# Computational notebook: a nanobody against a bacterial DUF4864 domain-containing protein

Target, DUF4864 domain-containing protein: MRWFYAVCMGWCLLPLWTQAQDLTANDRVAIRTVIEQQIEAFRRDDAAAAFSYASAAIQQQFETPERFMRMVKTAYQPVYRPRRVVFQEIDETASVPIQPVLLVGPDGVPVIALYPMRQETDGVWRIDGCYLKAIKQERL

Starting nanobody: QVQLQESGGGLVQAGGSLRLSCAASGSKKKPYIMGWYRQAPGKQREFVAISAGDITLYAGSVKGRFTISRDNAKNTVYLQMNSLEPEDTAVYYCNVFKYIDFYWGQGTQVTVSA

Modelled complex:
């Protein structure tokens, strides 16, 4: 078995080229679903549920659902109370999948949320961040 | 990468109409979000209208007067501007969101005289 798969490892000092793995159709559904579930948890003010959809790294950073919810309420109003949610095509060019989502928050101004997604060791997709892109003012 | 070309601007009297066009080129994937923004001199660029799949969004100041539409086969977005007011005077920019970035056109001037 090893000789059949291991080609000349002793003579090749170059790194083995690893094939990039594409997202499956089920992965795309799971990614969308977890983001939708977190947004719904925010609408219910269910801090524990909303926190549970975040990656282990995000959970470690914020420590508690209450601290996480406070951050979202303070800094991520379009995510906390979206009037509109429109999923975009996933970007697969980065080291992790990034799910862009058009959000319209309470102020009626559209923004793009970028969700880096991580499939954790239990096989579950979790939200590994959220970055809001707003329209930048051009300087004259 | 993505190149945007706006057209259809000009001078019009208040109450008049204009139709803006913007063609996107230079990409393998068609943009999902196309839109229009405007900027008057010395002011911030502001949202006008967005087309995202089956969803359209309008700024409150133009709702009911402006209509965004798109032709996905031509990768082109349109802005029909009716009942124009002097306050609509601005450079109008086409915008595309693609990958993880916004791409902007060079703009087309719309001037509405009283």
């Amino acid at each position: 078995m090893r000789w059949f798969y291991a080609v000349c490892m002793g003579w090749c000092l170059l790194p083995l080229w690893t094939q990039a793995q594409d997202l499956t159709a089920n992965d795309r559904v799971a990614i969308r679903t977890v983001i939708e579930q977190q947004i719904e948890a925010f609408r219910r003010d269910d801090a524990a549920a909303a926190f549970s959809y975040a990656s282990a790294a995000i959970q470690q950073q914020f420590e508690t659902p209450e601290r996480f919810m406070r951050m979202v309420k303070t800094a991520y109003q379009p995510v906390y109370r979206p009037r509109r949610v429109v999923f975009q095509e996933i970007d697969e060019t980065a080291s992790v999948p990034i799910q862009p989502v058009l959000l319209v928050g309470p102020d009626g101004v559209p923004v793009i949320a970028l969700y880096p997604m991580r499939q954790e060791t239990d096989g579950v997709w979790r939200i590994d961040g959220c970055y809001l892109k707003a329209i930048k003012q051009e300087r004259l | 990468q993505v190149q945007l070309q706006e057209s259809g601007g000009g001078l019009v009297q208040a109450g008049g109409s204009l139709r803006l066009s913007c063609a996107a080129s230079g990409s393998k994937k068609k943009p999902y979000i196309m839109g229009w923004y405007r900027q008057a001199p010395g002011k911030q660029r502001e949202f006008v209208a967005i087309s995202a799949g089956d969803i359209t969004l309008y700024a409150g100041s133009v709702k009911g007067r402006f209509t965004i539409s798109r032709d996905n086969a031509k990768n082109t977005v349109y802005l029909q501007m009716n009942s124009l007011e002097p306050e609509d005077t601005a450079v109008y920019y086409c915008n595309v969101f693609k990958y993880i970035d916004f791409y902007w056109g060079q703009g087309t001037q719309v001037t509405v005289s009283a």

No experiment stands behind these notes: structures and binding effects alike are computed by models, and residues are numbered sequentially along each chain.

## T to L at position 56, I to L at position 100

Mutant T to L at position 56 with I to L at position 100; the target binding is predicted to be enhanced. This design becomes the template. The starting pose is too uncertain to show what T56 (CDR2) or I100 (CDR3) touched. In the new model, L100 sits against the target's D91, I98 and L114, while L56 only grazes the target's R84. Leucine's oily side chain plausibly suits I98 and L114, but the two mutations arrive together and neither can be credited alone.

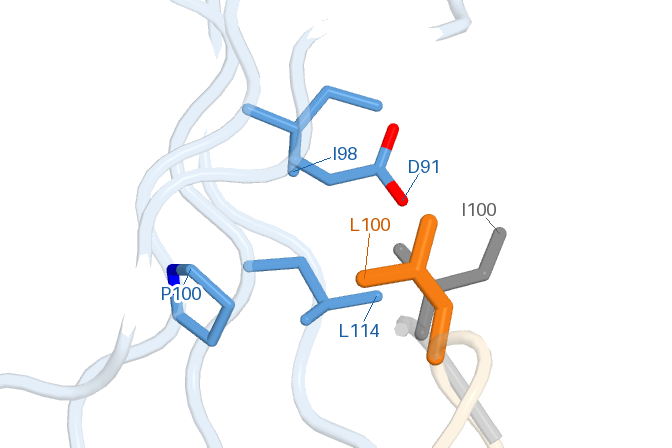
Close-up of I to L at position 100, with the old side chain gray, the new one orange and the target's D91, I98, P100 and L114 blue. Throughout, dashed lines are the polar contacts of just the one model drawn; some don't hold up in repeat predictions, and the text doesn't count them.

## K to R at position 30, I to L at position 33, F to E at position 102

Entry for the variant with K to R at position 30, I to L at position 33 and F to E at position 102. Predicted verdict: a badly impaired binder. The template stands. In it, F102 (CDR3) packs against the target's I112, K133 and I135, I33 (CDR1) leans on the target's Q88, and K30 (CDR1) has no lasting contact. The mutant's pose is too uncertain to read new contacts. A likely reason is that glutamate puts a charge beside two isoleucines, though K133 is close by. The three mutations are not separated.

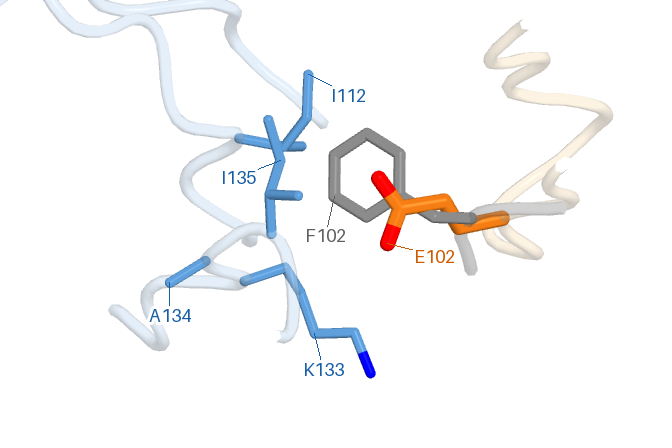
Close-up of F to E at position 102, laid onto the earlier design's pose, with the target's I112, K133, A134 and I135.

## F to Y at position 97, D to N at position 101

F to Y at position 97 with D to N at position 101 renders the binder less potent at binding the target, by prediction. The template is kept. Both residues are in CDR3. F97 rests on the target's P100 and I112, and D101 forms a salt bridge with the target's K133. The mutant has no dependable pose, so the fate of these contacts is unknown. Asparagine carries no charge and cannot rebuild the salt bridge, which may contribute to the loss, but the tyrosine could matter too.

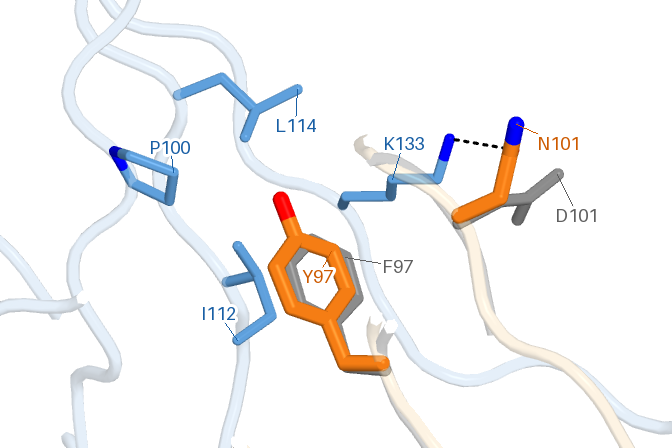
Close-up of F to Y at position 97 and D to N at position 101, with the target's P100, I112, L114 and K133.

## K to H at position 30, I to W at position 55

As a result of K to H at position 30 and I to W at position 55, affinity toward the target is predicted to be lost, and the template does not change. I55 (CDR2) packs on the target's V86. W55 reaches further, touching R84, V86 and L102, but the binder's neighboring L57 gives up its contact with L102. Position 30 has no lasting contact before or after. The bulky tryptophan may simply take the place of L57 on L102, so that more contact at one position is not a net gain.

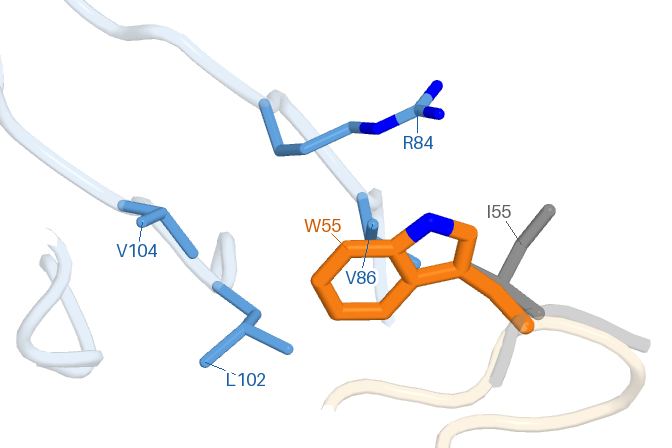
Close-up of I to W at position 55, with the target's R84, V86, L102 and V104.

## K to P at position 30, D to T at position 101, F to E at position 102

Mutant K to P at position 30, D to T at position 101 and F to E at position 102; the target binding is predicted to be strongly diminished. The template stays. Two working CDR3 contacts are altered at once: the D101 salt bridge with the target's K133, and the packing of F102 on I112, K133 and I135. K30 had no steady partner to lose. No trustworthy pose emerges for the mutant. Threonine is uncharged, so the salt bridge cannot form, but its share of the loss cannot be told from that of E102 or P30.

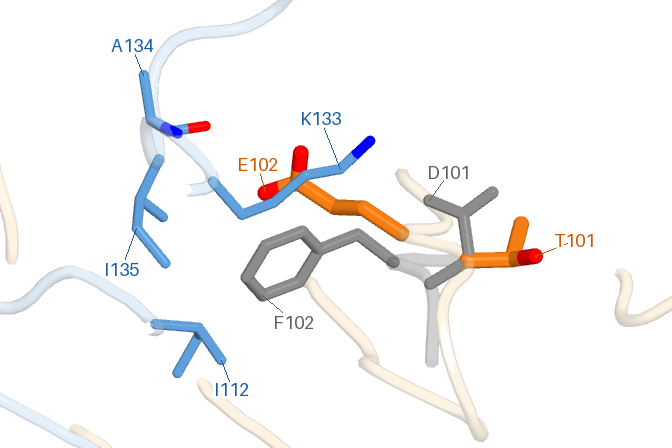
Close-up of F to E at position 102 and D to T at position 101, with the target's I112, K133, A134 and I135.

## A to L at position 52, L to M at position 100, F to Q at position 102

Entry for the variant with A to L at position 52, L to M at position 100 and F to Q at position 102. Predicted verdict: a badly impaired binder, not carried forward. In the template, A52 (CDR2) lightly touches the target's V86, Q88 and L102, L100 packs on D91, I98 and L114, and F102 covers I112, K133 and I135. The mutant's placement is unclear. Glutamine is polar and probably a poor cover for the two isoleucines, yet the mutations at 52 and 100 may also contribute.

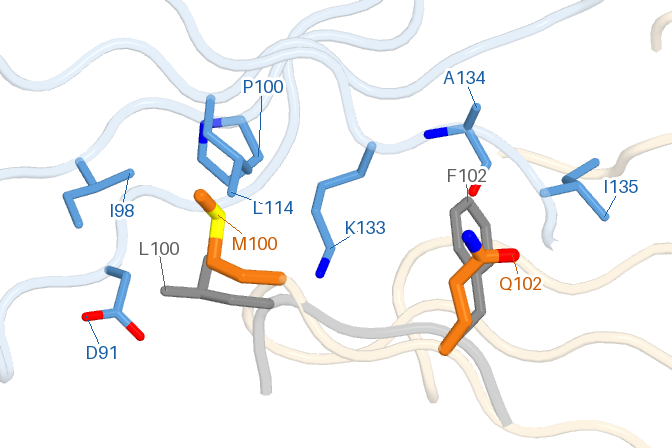
Close-up of L to M at position 100 and F to Q at position 102, laid onto the earlier design's pose, with the target's D91, I98, P100, L114, K133, A134 and I135.

## I to K at position 33, F to L at position 102

I to K at position 33 with F to L at position 102 renders the binder far less potent at binding the target, according to the model. The template remains. I33 packs on the target's Q88, and F102 on I112, K133 and I135; the mutant's own contacts cannot be read with confidence. Leucine stays oily, whereas lysine brings a positive charge to a position that held a greasy side chain. The lysine is therefore the likelier problem, but this is an inference, since the two changes were not tried apart.

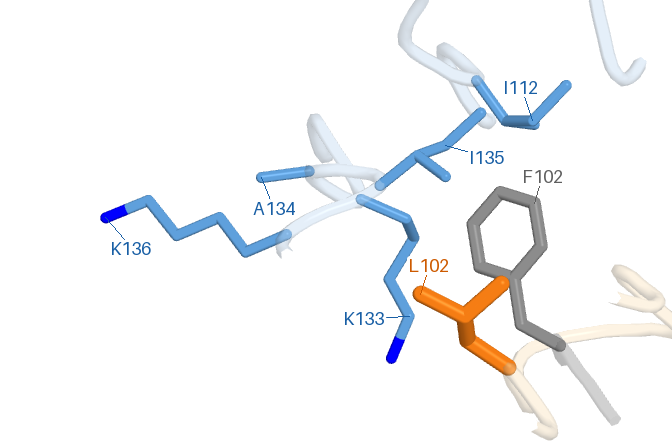
Close-up of F to L at position 102, with the target's I112, K133, A134, I135 and K136.

## I to N at position 33, F to M at position 97

As a result of I to N at position 33 and F to M at position 97, affinity toward the target is predicted to be lost; the template is unchanged. I33 packs on the target's Q88 and F97 on P100 and I112. The model does not settle on a reliable pose for the mutant. Asparagine exchanges an oily side chain for a polar one at position 33, a plausible cost. Methionine at 97 is still hydrophobic, but its own effect is not isolated here.

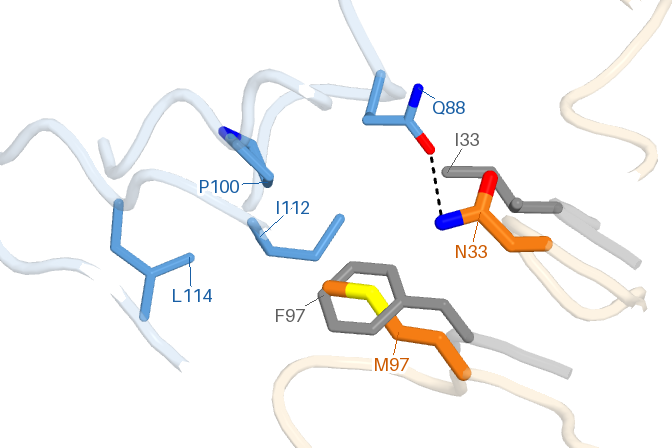
Close-up of F to M at position 97 and I to N at position 33, with the target's Q88, P100, I112 and L114.

## G to K at position 53, L to E at position 57

Mutant G to K at position 53 with L to E at position 57; the target binding is predicted to be enhanced, and this design becomes the template. Both positions are in CDR2. G53 had no steady contact. K53 packs on the target's V86 and its side chain hydrogen-bonds to the backbone of F87, despite sitting near the like-charged R32 of the target. L57 packed on R84 and L102; E57 instead forms salt bridges with the target's R83 and R84. The binder's I33 also gains L102. Negative glutamate beside two arginines is a natural charge match, though the pair shares the credit.

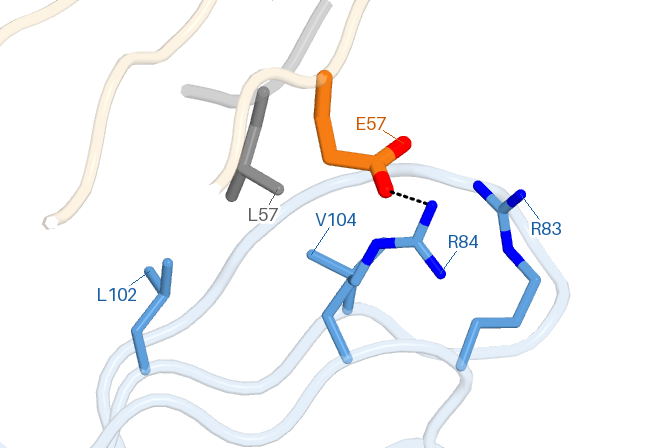
Close-up of L to E at position 57, with the target's R83, R84, L102 and V104.

## Y to F at position 32, F to M at position 97, F to I at position 102

Entry for the variant with Y to F at position 32, F to M at position 97 and F to I at position 102. Predicted verdict: a badly impaired binder, so the template holds. The whole pose shifts. Y32 (CDR1) packed on the target's Q88, but F32 has no steady contact. M97 trades P100 for I135 and keeps I112, while I102 keeps only I135. Elsewhere, L100 leaves I98 and D101 loses its salt bridge with K133. E57 gains V104, and W104 gains a hydrogen bond to the backbone of K136. The smaller isoleucine may cover less of the target than phenylalanine did, but the shift blurs individual effects.

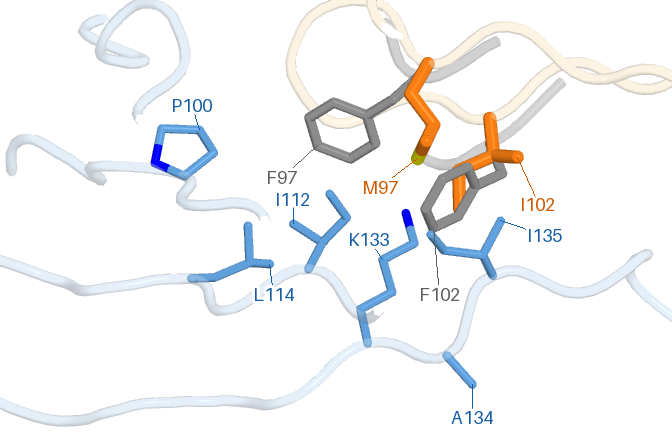
Close-up of F to M at position 97 and F to I at position 102, with the target's P100, I112, L114, K133, A134 and I135.

## I to N at position 50, L to T at position 100

I to N at position 50 with L to T at position 100 renders the binder much less potent at binding the target, in the model's estimate. The template stands. I50 (CDR2) packs on the target's L102 and P110, and L100 on D91 and I98. No clear pose is available for the mutant. Both replacements are more polar than the residues they replace, which probably suits these largely hydrophobic contacts poorly. Which one costs more is unresolved.

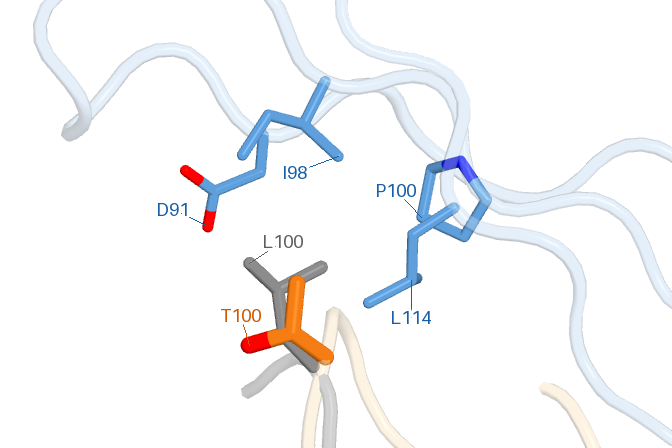
Close-up of L to T at position 100, laid onto the earlier design's pose, with the target's D91, I98, P100 and L114.

## K to S at position 29, E to F at position 57, D to S at position 101

As a result of K to S at position 29, E to F at position 57 and D to S at position 101, affinity toward the target is predicted to be largely lost. The template is retained. K29 (CDR1) had a salt bridge with the target's E89, E57 with R83 and R84, and D101 with K133; all three go. F57 does pack on R84, V86, L102 and V104, and the binder's Q39 newly touches L140. Losing three charge pairings together is the simplest explanation, and the added greasy contact does not appear to make up for it.

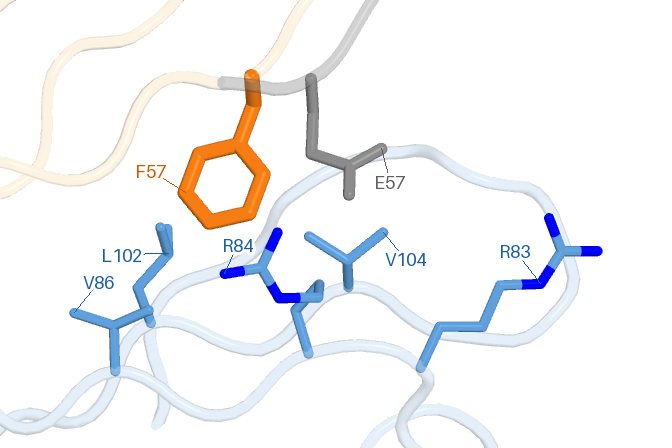
Close-up of E to F at position 57, with the target's R83, R84, V86, L102 and V104.

## I to L at position 33, K to N at position 53, F to M at position 97

Mutant I to L at position 33, K to N at position 53 and F to M at position 97; the target binding is predicted to be diminished, and the template is kept. L33 holds L102 but drops Q88. N53 keeps the hydrogen bond to the backbone of F87 but not the packing on V86. M97 exchanges P100 for Q88 and keeps I112. E57 no longer packs on R84, while L100 gains P100 and a backbone hydrogen bond to K133, and W104 gains K136. With contacts both gained and lost, the model's picture does not clearly explain the result.

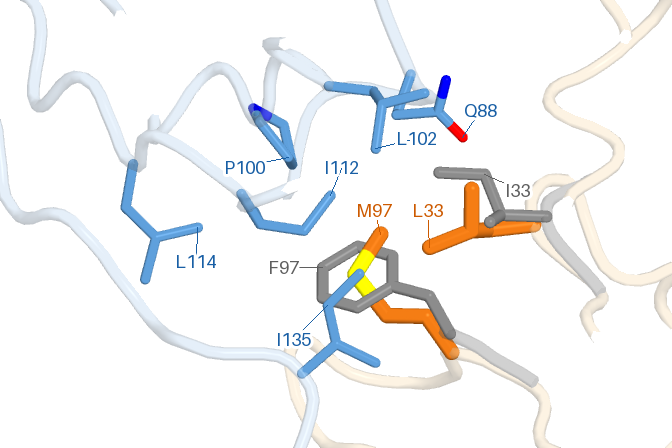
Close-up of I to L at position 33 and F to M at position 97, with the target's Q88, P100, L102, I112, L114 and I135.

## P to F at position 31, Y to F at position 32, Y to G at position 99

Entry for the variant with P to F at position 31, Y to F at position 32 and Y to G at position 99. Predicted verdict: an improved binder, and the new template. The direct contacts say little about why. Neither P31 nor F31 in CDR1 holds the target steadily, and the same is true of Y99 and G99 in CDR3. F32 touches Q88 more lightly than Y32 did. The visible gains are elsewhere: E57 packs on V104 and W104 on K136. These may help, but no single mutation can be credited.

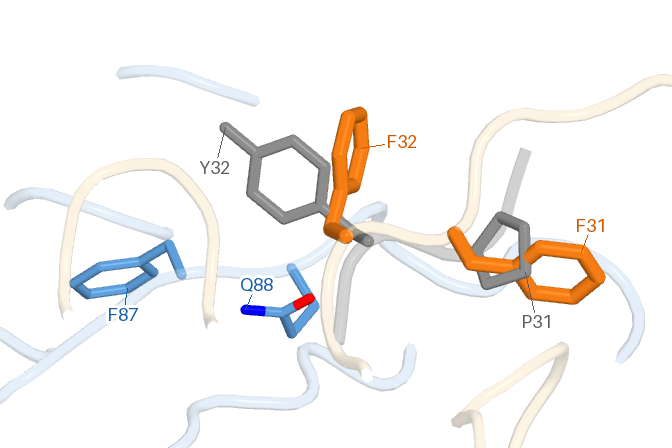
Close-up of Y to F at position 32 and P to F at position 31, with the target's F87 and Q88.

## E to F at position 57, F to M at position 97, F to I at position 102

E to F at position 57, F to M at position 97 and F to I at position 102 together render the binder far less potent at binding the target, as modelled. The template does not move. E57 bridges to the target's R83 and R84 and packs on V104. F97 covers P100 and I112, and F102 covers I112, K133 and I135. The mutant lacks a credible pose. Phenylalanine cannot replace glutamate's charge beside the arginines, a likely cost, though the two CDR3 changes may add to it.

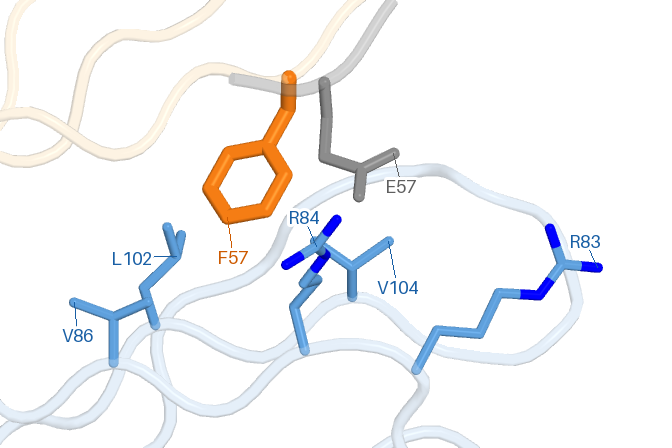
Close-up of E to F at position 57, with the target's R83, R84, V86, L102 and V104.

## E to F at position 57, F to M at position 97

As a result of E to F at position 57 and F to M at position 97, affinity toward the target is predicted to be largely lost, leaving the template in place. Here the pose is readable. F57 packs on R84, V86, L102 and V104, but the salt bridges to R83 and R84 are gone. K53 loses V86 and I55 loses R84. M97 swaps P100 for Q88, F32 packs on Q88, and L100 gains a backbone hydrogen bond to K133. The missing charge pairing probably outweighs the extra greasy contact, although M97 is not ruled out.

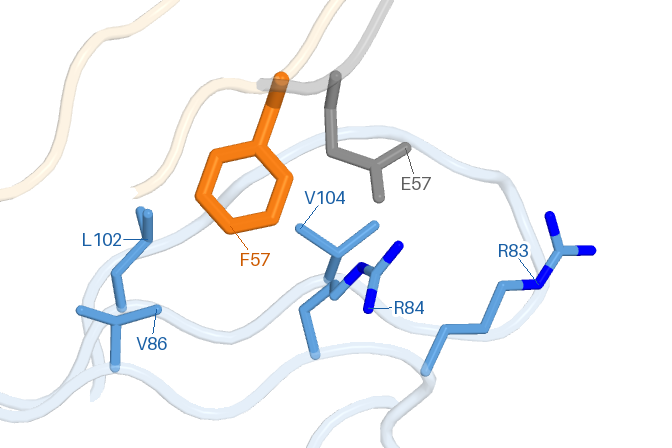
Close-up of E to F at position 57, with the target's R83, R84, V86, L102 and V104.

## I to F at position 33, F to M at position 97, F to I at position 102

Mutant I to F at position 33, F to M at position 97 and F to I at position 102; the target binding is predicted to be enhanced, and the design becomes the template. I33 packed on Q88 and L102, whereas F33 packs on I112 and I135. M97 keeps I112 but leaves P100, and I102 keeps K133 and I135 but leaves I112. F32 now packs on V86, F87 and Q88. L100 loses I98, and D101 loses its salt bridge with K133. The large, oily F33 may take over cover that F102 used to provide, an inference about the trio rather than proof for any one change.

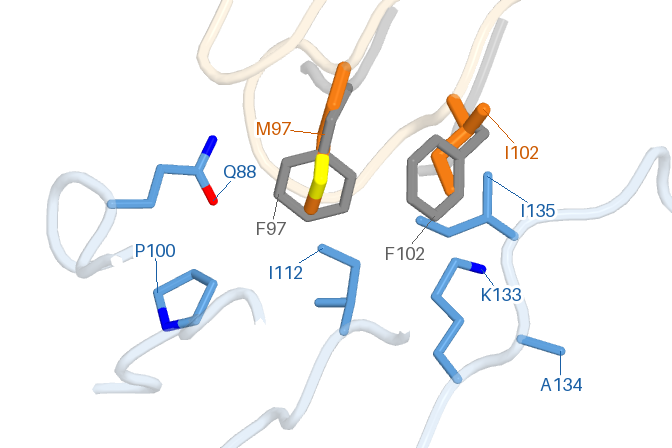
Close-up of F to I at position 102 and F to M at position 97, with the target's Q88, P100, I112, K133, A134 and I135.

## F to Y at position 33, I to G at position 50

Entry for the variant with F to Y at position 33 and I to G at position 50. Predicted verdict: a badly impaired binder, and the template is not replaced. Y33 keeps I135 but trades I112 for L102. G50 has no steady contact where I50 packed on P110. A52 gains V86, while L100 loses D91. Glycine has no side chain with which to cover P110, which likely hurts, but the tyrosine's part remains open.

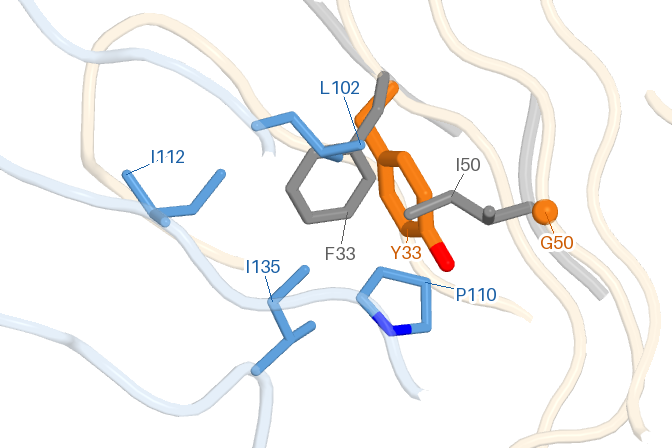
Close-up of F to Y at position 33 and I to G at position 50, with the target's L102, P110, I112 and I135.

## The overall best design

The best design is the one that brought in F33, M97 and I102. Its binding is predicted to be far better than the starting nanobody's, with a confident modelled interface. It carries L56, L100, K53, E57, F31, F32, G99, F33, M97 and I102.

Final nanobody: QVQLQESGGGLVQAGGSLRLSCAASGSKKKFFFMGWYRQAPGKQREFVAISAKDILEYAGSVKGRFTISRDNAKNTVYLQMNSLEPEDTAVYYCNVMKGLDIYWGQGTQVTVSA

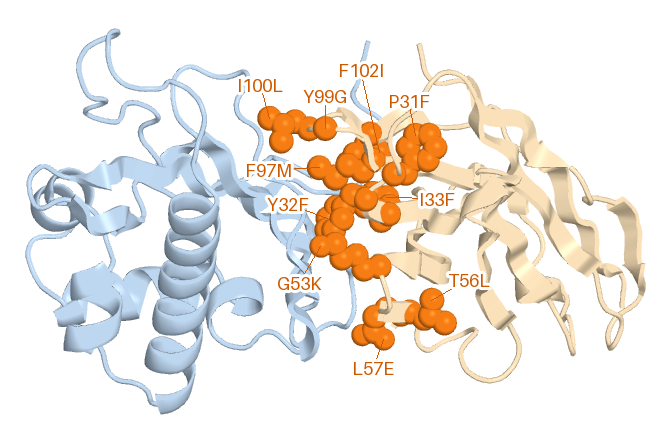
The whole final complex, with the target pale blue, the binder pale orange and the side chains that differ from the start shown as orange spheres.

## What this target wants from a binder

The predictions favor an oily core with charge placed at its edge. At binder positions 33 and 102, hydrophobic side chains face the target's I112 and I135. The best design uses F33 with I102; polar or charged replacements appear only in losing designs. Shape and context matter too, because I102 loses in two combinations without F33, and L102 loses beside K33. M97 follows the same pattern, losing repeatedly before it succeeds alongside F33 and I102.

F32 packs on V86, F87, Q88 and L102 in the final model, after showing little contact in earlier ones. At position 50, isoleucine covers P110, and both N and G fall in losing pairs. Leucine is the favored choice at position 100, near D91 and P100, where M and T also lose in company.

In CDR2, E57 is best kept acidic to face R84. Phenylalanine there loses in all three combinations tried, even when it makes more greasy contacts. K53 adds packing on V86 and a hydrogen bond to the backbone of F87. I55 already fits V86 and R84, and the one design with a larger W55 loses.

D101 calls for more caution. Its replacements all sit in losing designs, yet the best design does without its salt bridge to K133. Position 30 is unresolved, since its changes always came with others. Framework residues Y37, R45, F47 and W104 also touch the target, mostly around P110 and I135 to Q137, but they were never varied. The predictions therefore favor keeping the greasy center and the acidic E57, and avoiding polar side chains facing I112 and I135.